The surface this nanobody covers is mostly helical, with loops at its edges, and it mixes charged side chains with small hydrophobic patches. It belongs to endoribonuclease L-PSP from Halobacteria. All structures and binding effects described here come from computation, not experiment.

Target sequence: MSENITRKERDSSLTSPYSVRNRSLQLVCFDGQVPSKETVADQDVRTQTVKALERVHTVAAEAGVSRQDLMRTTVYLTDMNQLEAVTQAYDEFFEGQRPSRTFVGVEQLPNDATVQIEATGVCK

Starting nanobody: EVQLVESGGGVVQPGGSLRLSCAASGFTFSGLNMYWYRQAAGIERELIASIAADGFTWYVDSVKGRFTISRDNSENTMYLQMNSLRAEDTGLYYCAAEPSGESYYGGGGGYEYWGQGTLVTVSS

Here is the predicted structure of the unmutated complex.
Amino acid sequence: MSENITRKERDSSLTSPYSVRNRSLQLVCFDGQVPSKETVADQDVRTQTVKALERVHTVAAEAGVSRQDLMRTTVYLTDMNQLEAVTQAYDEFFEGQRPSRTFVGVEQLPNDATVQIEATGVCK
Amino acid sequence: EVQLVESGGGVVQPGGSLRLSCAASGFTFSGLNMYWYRQAAGIERELIASIAADGFTWYVDSVKGRFTISRDNSENTMYLQMNSLRAEDTGLYYCAAEPSGESYYGGGGGYEYWGQGTLVTVSS
Repeated sequence: MSENITRKERDSSLTSPYSVRNRSLQLVCFDGQVPSKETVADQDVRTQTVKALERVHTVAAEAGVSRQDLMRTTVYLTDMNQLEAVTQAYDEFFEGQRPSRTFVGVEQLPNDATVQIEATGVCK
Repeated sequence: EVQLVESGGGVVQPGGSLRLSCAASGFTFSGLNMYWYRQAAGIERELIASIAADGFTWYVDSVKGRFTISRDNSENTMYLQMNSLRAEDTGLYYCAAEPSGESYYGGGGGYEYWGQGTLVTVSS
């Protein structure tokens, strides 16, 4: 949680019992990522999930957003019977430091992919 | 165009080590996400390690702690150091590459480049 809580009734810059630690955070929203057509054609859902996450990582890094600064992901699946495999690959990728997430079943995704991952993060 | 050539495969005893190389030619190596896949006889190709353009790495659990992926952008080469090899590691090892950021917008796919593979045999 950003602690931009000010103590306005008692605050002045000369007498405040606190200091500003952050100036601002930029919210960055990334396009949803699917695996390549080749990955979809040849690879299981676990690999498709890892490749989609690598693509999220790539676009986040370009914006200066580290894996740790991803705040939320939405994971779209075309087959909810695959949820356990997708969840396992997702958890392995983040190693216990994951953003908040939602899993959503959908009818179809780009490239006929089984998985798409949409992310939002913050820059310092 | 990206061209990828693997080398370093061979025959090794269990517990031994090998270092695989994947040389990329003719383009911007530093902008590639790079991958190692393994294919044992009779089964699907498995993603075992990846290294992003920014150096972020991922490993499948079965090789974590034994294999180390790395890249040398000045030599346009990716490596896979394989230690504590087991019979189960026998297979054809492929490198693959995906340009970072290409065809990512709009959830579209991208194109992946593949090497021809190098054979690793761990004989007991």

Residues are numbered sequentially along each chain, not by an antibody scheme. Each trial makes one substitution in the running best, which at first is the starting nanobody.

## Trial 1: S50→R

S50, in CDR2, hydrogen-bonds to the target's E54. Is S50→R tolerated without loss of predicted affinity?

No, much of the predicted affinity is lost, and serine stays. The variant cannot be placed reliably on the target. Arginine could pair with glutamate in principle, but it is probably too long for a space that serine already spans.

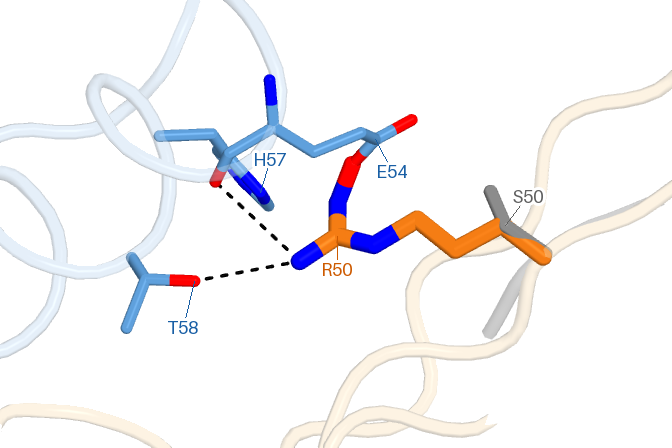
S50→R near target E54, H57 and T58, with the old side chain gray, the new one orange and target residues blue. Dashes in these pictures mark polar contacts in a single prediction; some don't hold up in repeat predictions, and the text doesn't count them.

## Trial 2: F56→Y

F56, in CDR2, rests against target H57, R67 and F93. What happens to modelled affinity when F56→Y is introduced?

Modelled affinity falls sharply, so the substitution is dropped. No dependable bound structure emerges. Tyrosine adds only a hydroxyl, which suggests that the ring's tip has no room or partner for a polar group.

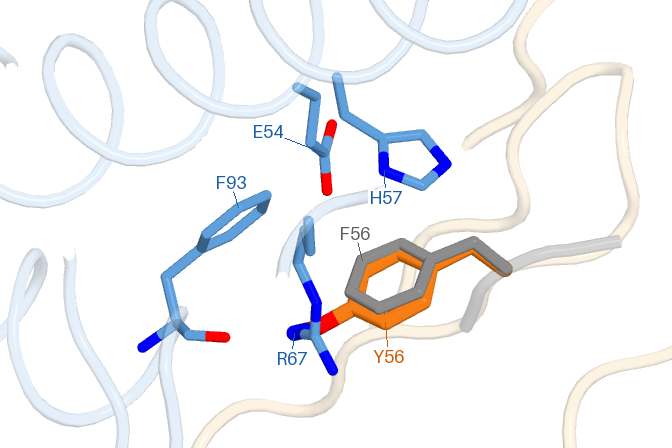
F56→Y with target E54, H57, R67 and F93.

## Trial 3: F56→D

Is the nanobody expected to bind worse than the running best after F56→D, which removes the same ring from target H57, R67 and F93?

Yes, it is expected to bind worse, and F56 stays. The new contacts are uncertain, but a small, charged side chain is likely a poor replacement for a hydrophobic ring, even with the target's R67 nearby.

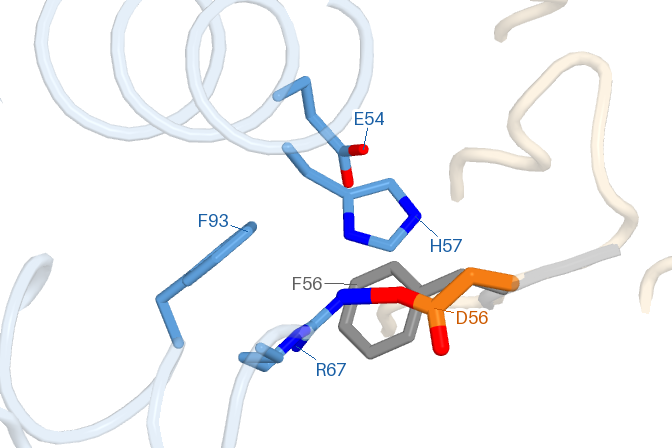
F56→D beside target E54, H57, R67 and F93.

## Trial 4: Y104→L

Y104, in CDR3, lies across target R55, T58 and V59. Is predicted binding gained or reduced with Y104→L?

Predicted binding is reduced, and tyrosine is kept. How the variant would sit is unclear. Leucine is hydrophobic but presumably cannot cover this stretch of helix as a broad, flat ring does.

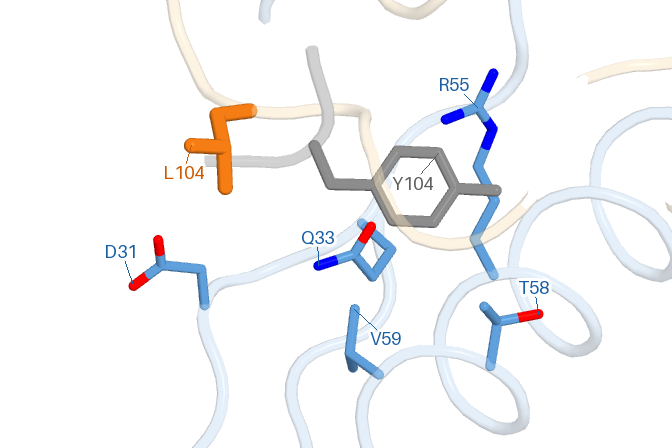
Y104→L among target D31, Q33, R55, T58 and V59.

## Trial 5: E112→Y

E112, in CDR3, forms a salt bridge with target K51 and hydrogen bonds with S36 and T39, though it sits near the target's like-charged E38. Is there any computed binding benefit from E112→Y?

None: it is a large computed liability and is discarded. The complex has no trustworthy arrangement. Losing the salt bridge and hydrogen bonds probably costs far more than easing the repulsion returns.

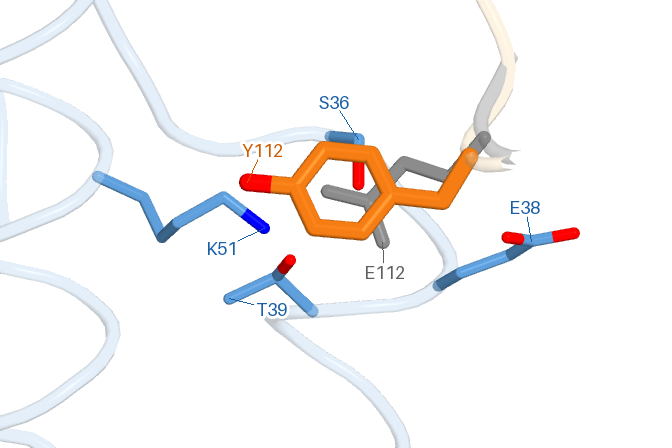
E112→Y, laid onto the earlier design's pose, with target S36, E38, T39 and K51.

## Trial 6: W58→K

W58, in CDR2, presses against target V50 and F93. Is W58→K tolerated without loss of modelled affinity?

No, the modelled loss is large, and tryptophan remains. Lysine's contacts cannot be assigned with confidence. Although the target has acidic residues nearby, a thin, charged chain seems unable to replace a ring on this hydrophobic patch.

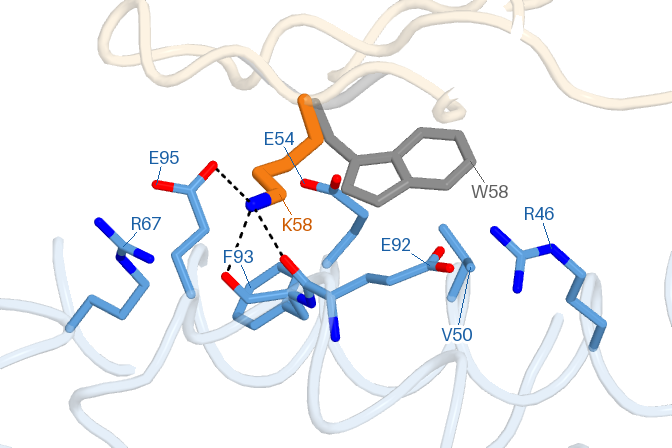
W58→K with target residues including V50, E92, F93 and E95.

## Trial 7: S100→A

S100, in CDR3, only grazes target T58 and E62. What happens to predicted affinity with S100→A?

Predicted affinity holds about steady, and the running best keeps serine. Alanine brushes the same residues, while elsewhere the binder's Y105 gains contact with target D31. The hydroxyl apparently contributes little in this design.

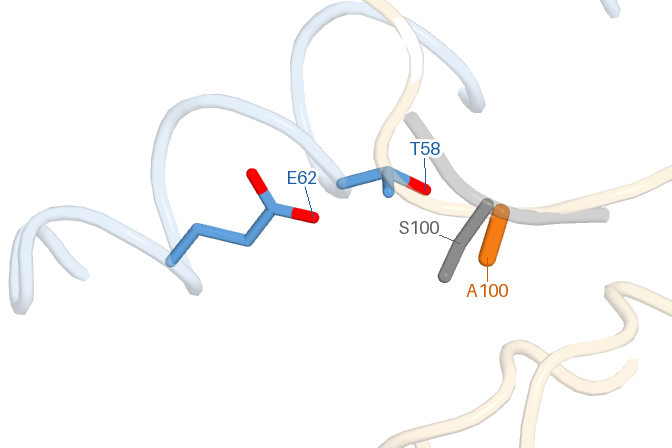
S100→A next to target T58 and E62.

## Trial 8: G110→E

G110, in CDR3, makes only glancing contact with target S36 and R55. Is the nanobody a worse predicted binder after G110→E?

No, it is predicted to bind about the same, and the substitution is not carried forward. Glutamate leans against target K37, but this contact may be too exposed to water to add much.

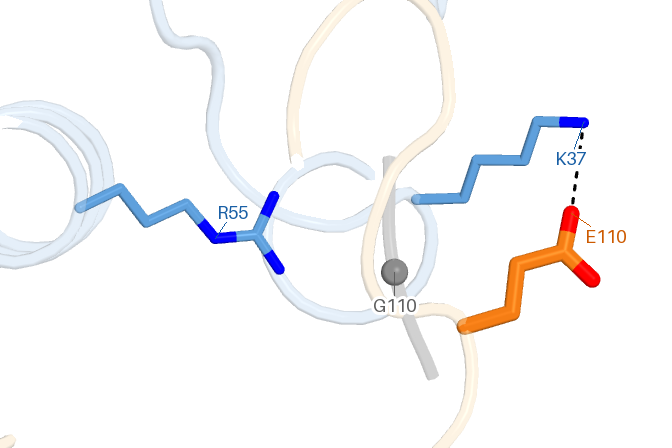
G110→E with target K37 and R55.

## Trial 9: F56→S

Is computed binding gained or reduced with F56→S, at the CDR2 position that meets target H57, R67 and F93?

Computed binding is greatly reduced, so F56 is retained. The variant finds no convincing placement. All three replacements add polarity and change shape, suggesting that this site prefers a plain hydrophobic ring. The contacts do not explain why aspartate does the least harm.

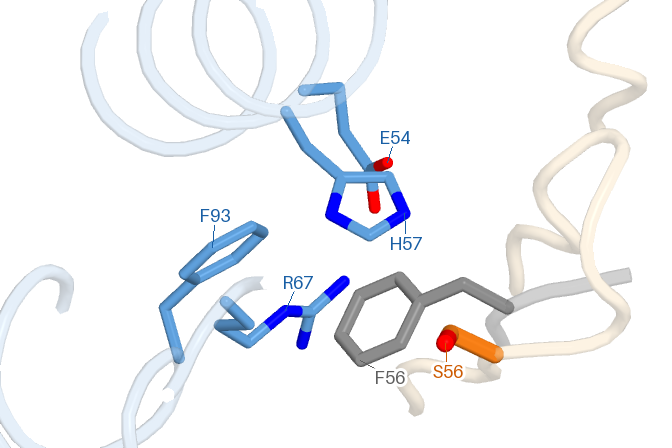
F56→S near target E54, H57, R67 and F93.

## Trial 10: G110→W

Is any binding benefit expected from G110→W, where glycine scarcely reaches target S36 and R55?

None: it is a predicted liability, and glycine stays. The bound geometry is uncertain. Since glutamate is tolerated here, tryptophan's bulk is a likelier cause than a strict need for glycine.

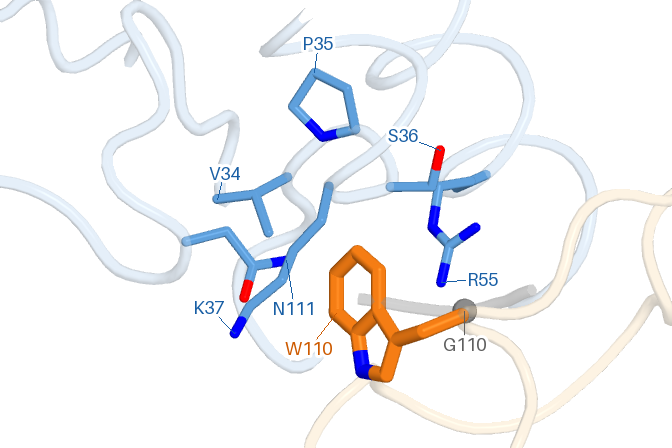
G110→W among target V34, P35, S36, K37, R55 and N111.

## Trial 11: G108→Y

G108, in CDR3, skims the target's loop residues V34 and N111. Is G108→Y tolerated without loss of predicted affinity?

Yes, and predicted affinity even improves, making this the running best. Y108 lies against target P110 and makes a backbone hydrogen bond with N111. The binder's Y104 and G107 gain backbone hydrogen bonds with target Q33 and V34, respectively, and its E112 is no longer close to target E38. The ring likely anchors a flexible, glycine-rich stretch on the proline.

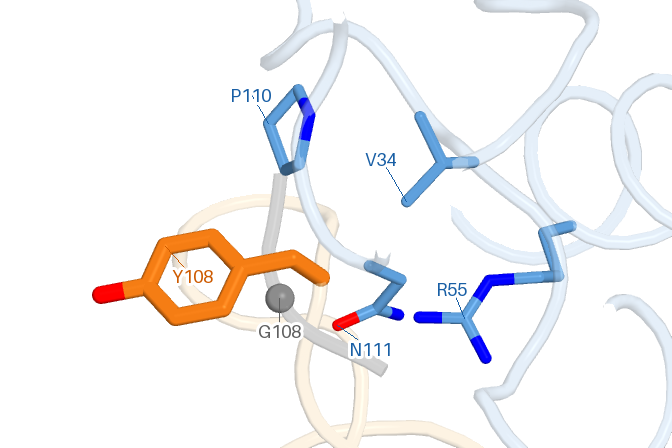
G108→Y with target V34, R55, P110 and N111.

## Trial 12: E112→F

The binder's E112 now hydrogen-bonds to target T39 and keeps its salt bridge with K51. What happens to computed affinity when E112→F is introduced?

Computed affinity falls steeply, and glutamate is kept. No reliable contacts can be read for the variant. As with tyrosine, the probable cause is a bulky, neutral ring where the target's lysine favors a negative charge.

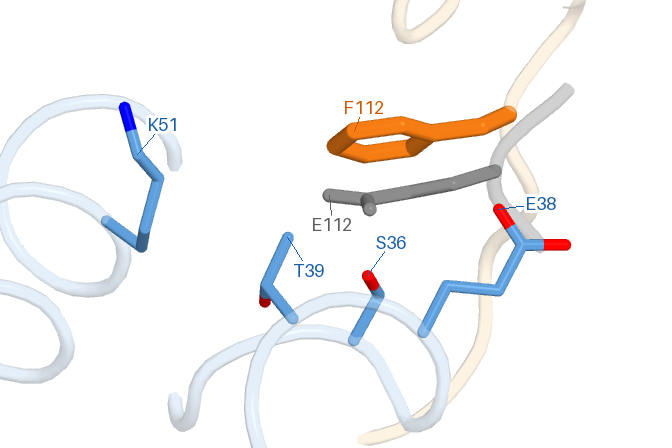
E112→F beside target S36, E38, T39 and K51.

## Trial 13: Y108→K

The binder's Y108 contacts target P110 and has a backbone hydrogen bond with N111. Is the nanobody expected to bind worse than the running best after Y108→K?

Yes, it is expected to bind far worse, so Y108 stays. The variant's position on the target is unresolved. Simply having a side chain here seems insufficient: lysine brings a charge and lacks a flat face to lay on proline.

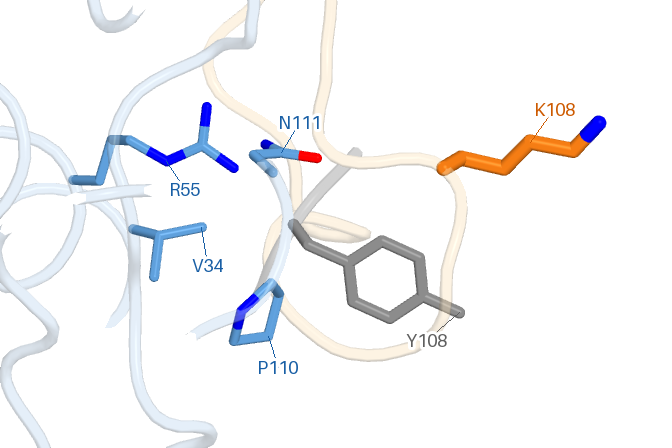
Y108→K, laid onto the earlier design's pose, with target V34, R55, P110 and N111.

## Trial 14: A53→I

A53, in CDR2, has no consistent contact with the target. Is modelled binding gained or reduced with A53→I?

Modelled binding is gained, and I53 joins Y108 in the running best. Isoleucine reaches target T58 and E62. The binder's D54 also meets target A61, and its S100 hydrogen-bonds to target E62. The larger side chain plausibly fills a gap that alanine leaves open.

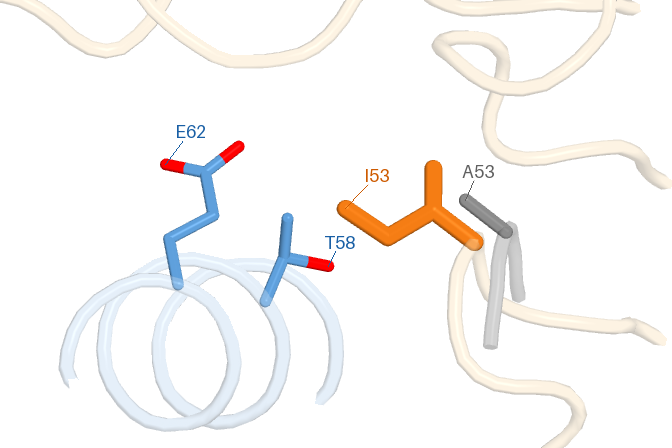
A53→I next to target T58 and E62.

## Trial 15: Y35→W

Y35, in CDR1, sits against target K51. Is there any predicted binding benefit from Y35→W?

Yes, a benefit is predicted, and the substitution is carried forward. Tryptophan keeps that contact and adds a hydrogen bond to target E54, while the binder's E112 settles against target S36. The indole probably suits this spot because it can cover the lysine's carbon chain while offering its NH to the glutamate.

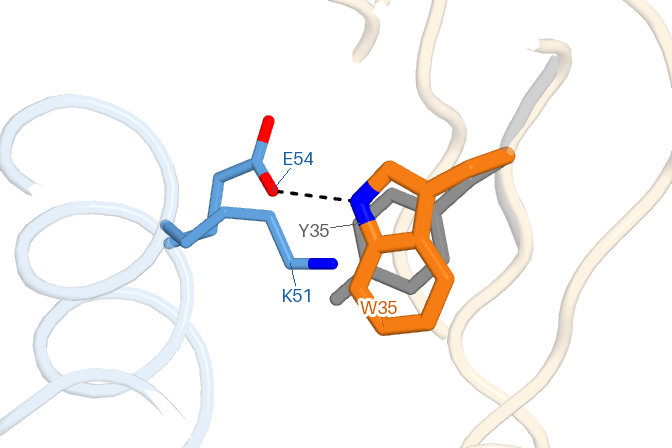
Y35→W with target K51 and E54.

## Trial 16: A52→L

A52, in CDR2, only brushes target H57. Is A52→L tolerated without loss of computed affinity?

Yes, computed affinity even improves, and the running best takes on L52. Leucine nestles against target E54 and H57. Elsewhere, the binder's Y37 meets target Q43, and its E112 contacts target E38, bringing those like charges close again. Fuller coverage of the helix is the likely source of the gain.

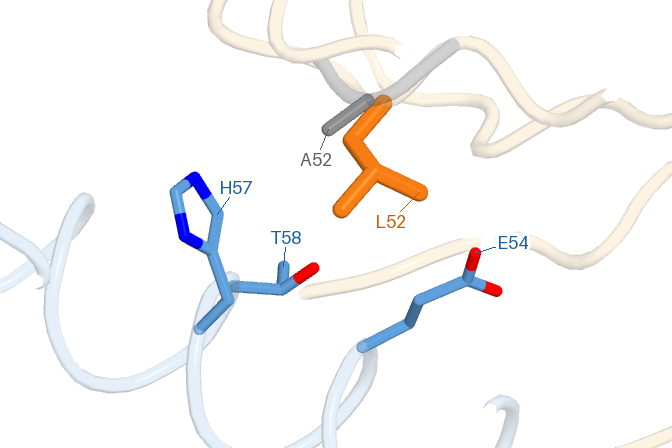
A52→L near target E54, H57 and T58.

## The resulting design

The best design overall combines Y35→W/A52→L/A53→I/G108→Y and is predicted to bind far better than the starting nanobody.

Final sequence: EVQLVESGGGVVQPGGSLRLSCAASGFTFSGLNMWWYRQAAGIERELIASILIDGFTWYVDSVKGRFTISRDNSENTMYLQMNSLRAEDTGLYYCAAEPSGESYYGGYGGYEYWGQGTLVTVSS

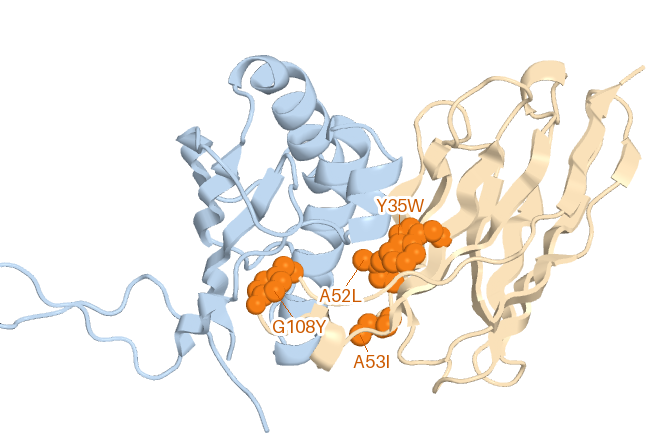
The whole final complex, with the target pale blue, the binder pale orange and the side chains that differ from the start as orange spheres.

What does this target want from a binder?

The predictions favor aromatic rings at several binder positions: F56 against target H57, R67 and F93; W58 on target V50; Y104 across target R55, T58 and V59; and Y108 on target P110. They also favor W35, which both covers target K51 and hydrogen-bonds to E54, and they prefer the larger aliphatic side chains of L52 and I53 to alanine.

Among polar contacts, they favor a small hydrogen-bonding residue at binder position 50, facing target E54, and an acid at position 112, facing target K51. Salt bridges from the binder's E98 and R45 to target R55 and D42 also appear in the final model, though no trial tests them.

In the binder, the predictions disfavor polar replacements for F56, even tyrosine, along with arginine at 50, lysine at 58 or 108, leucine at 104, tryptophan at 110 and aromatic rings at 112. Overall, they favor keeping the established contacts and adding hydrophobic surface where a side chain falls short of the target and has room to grow.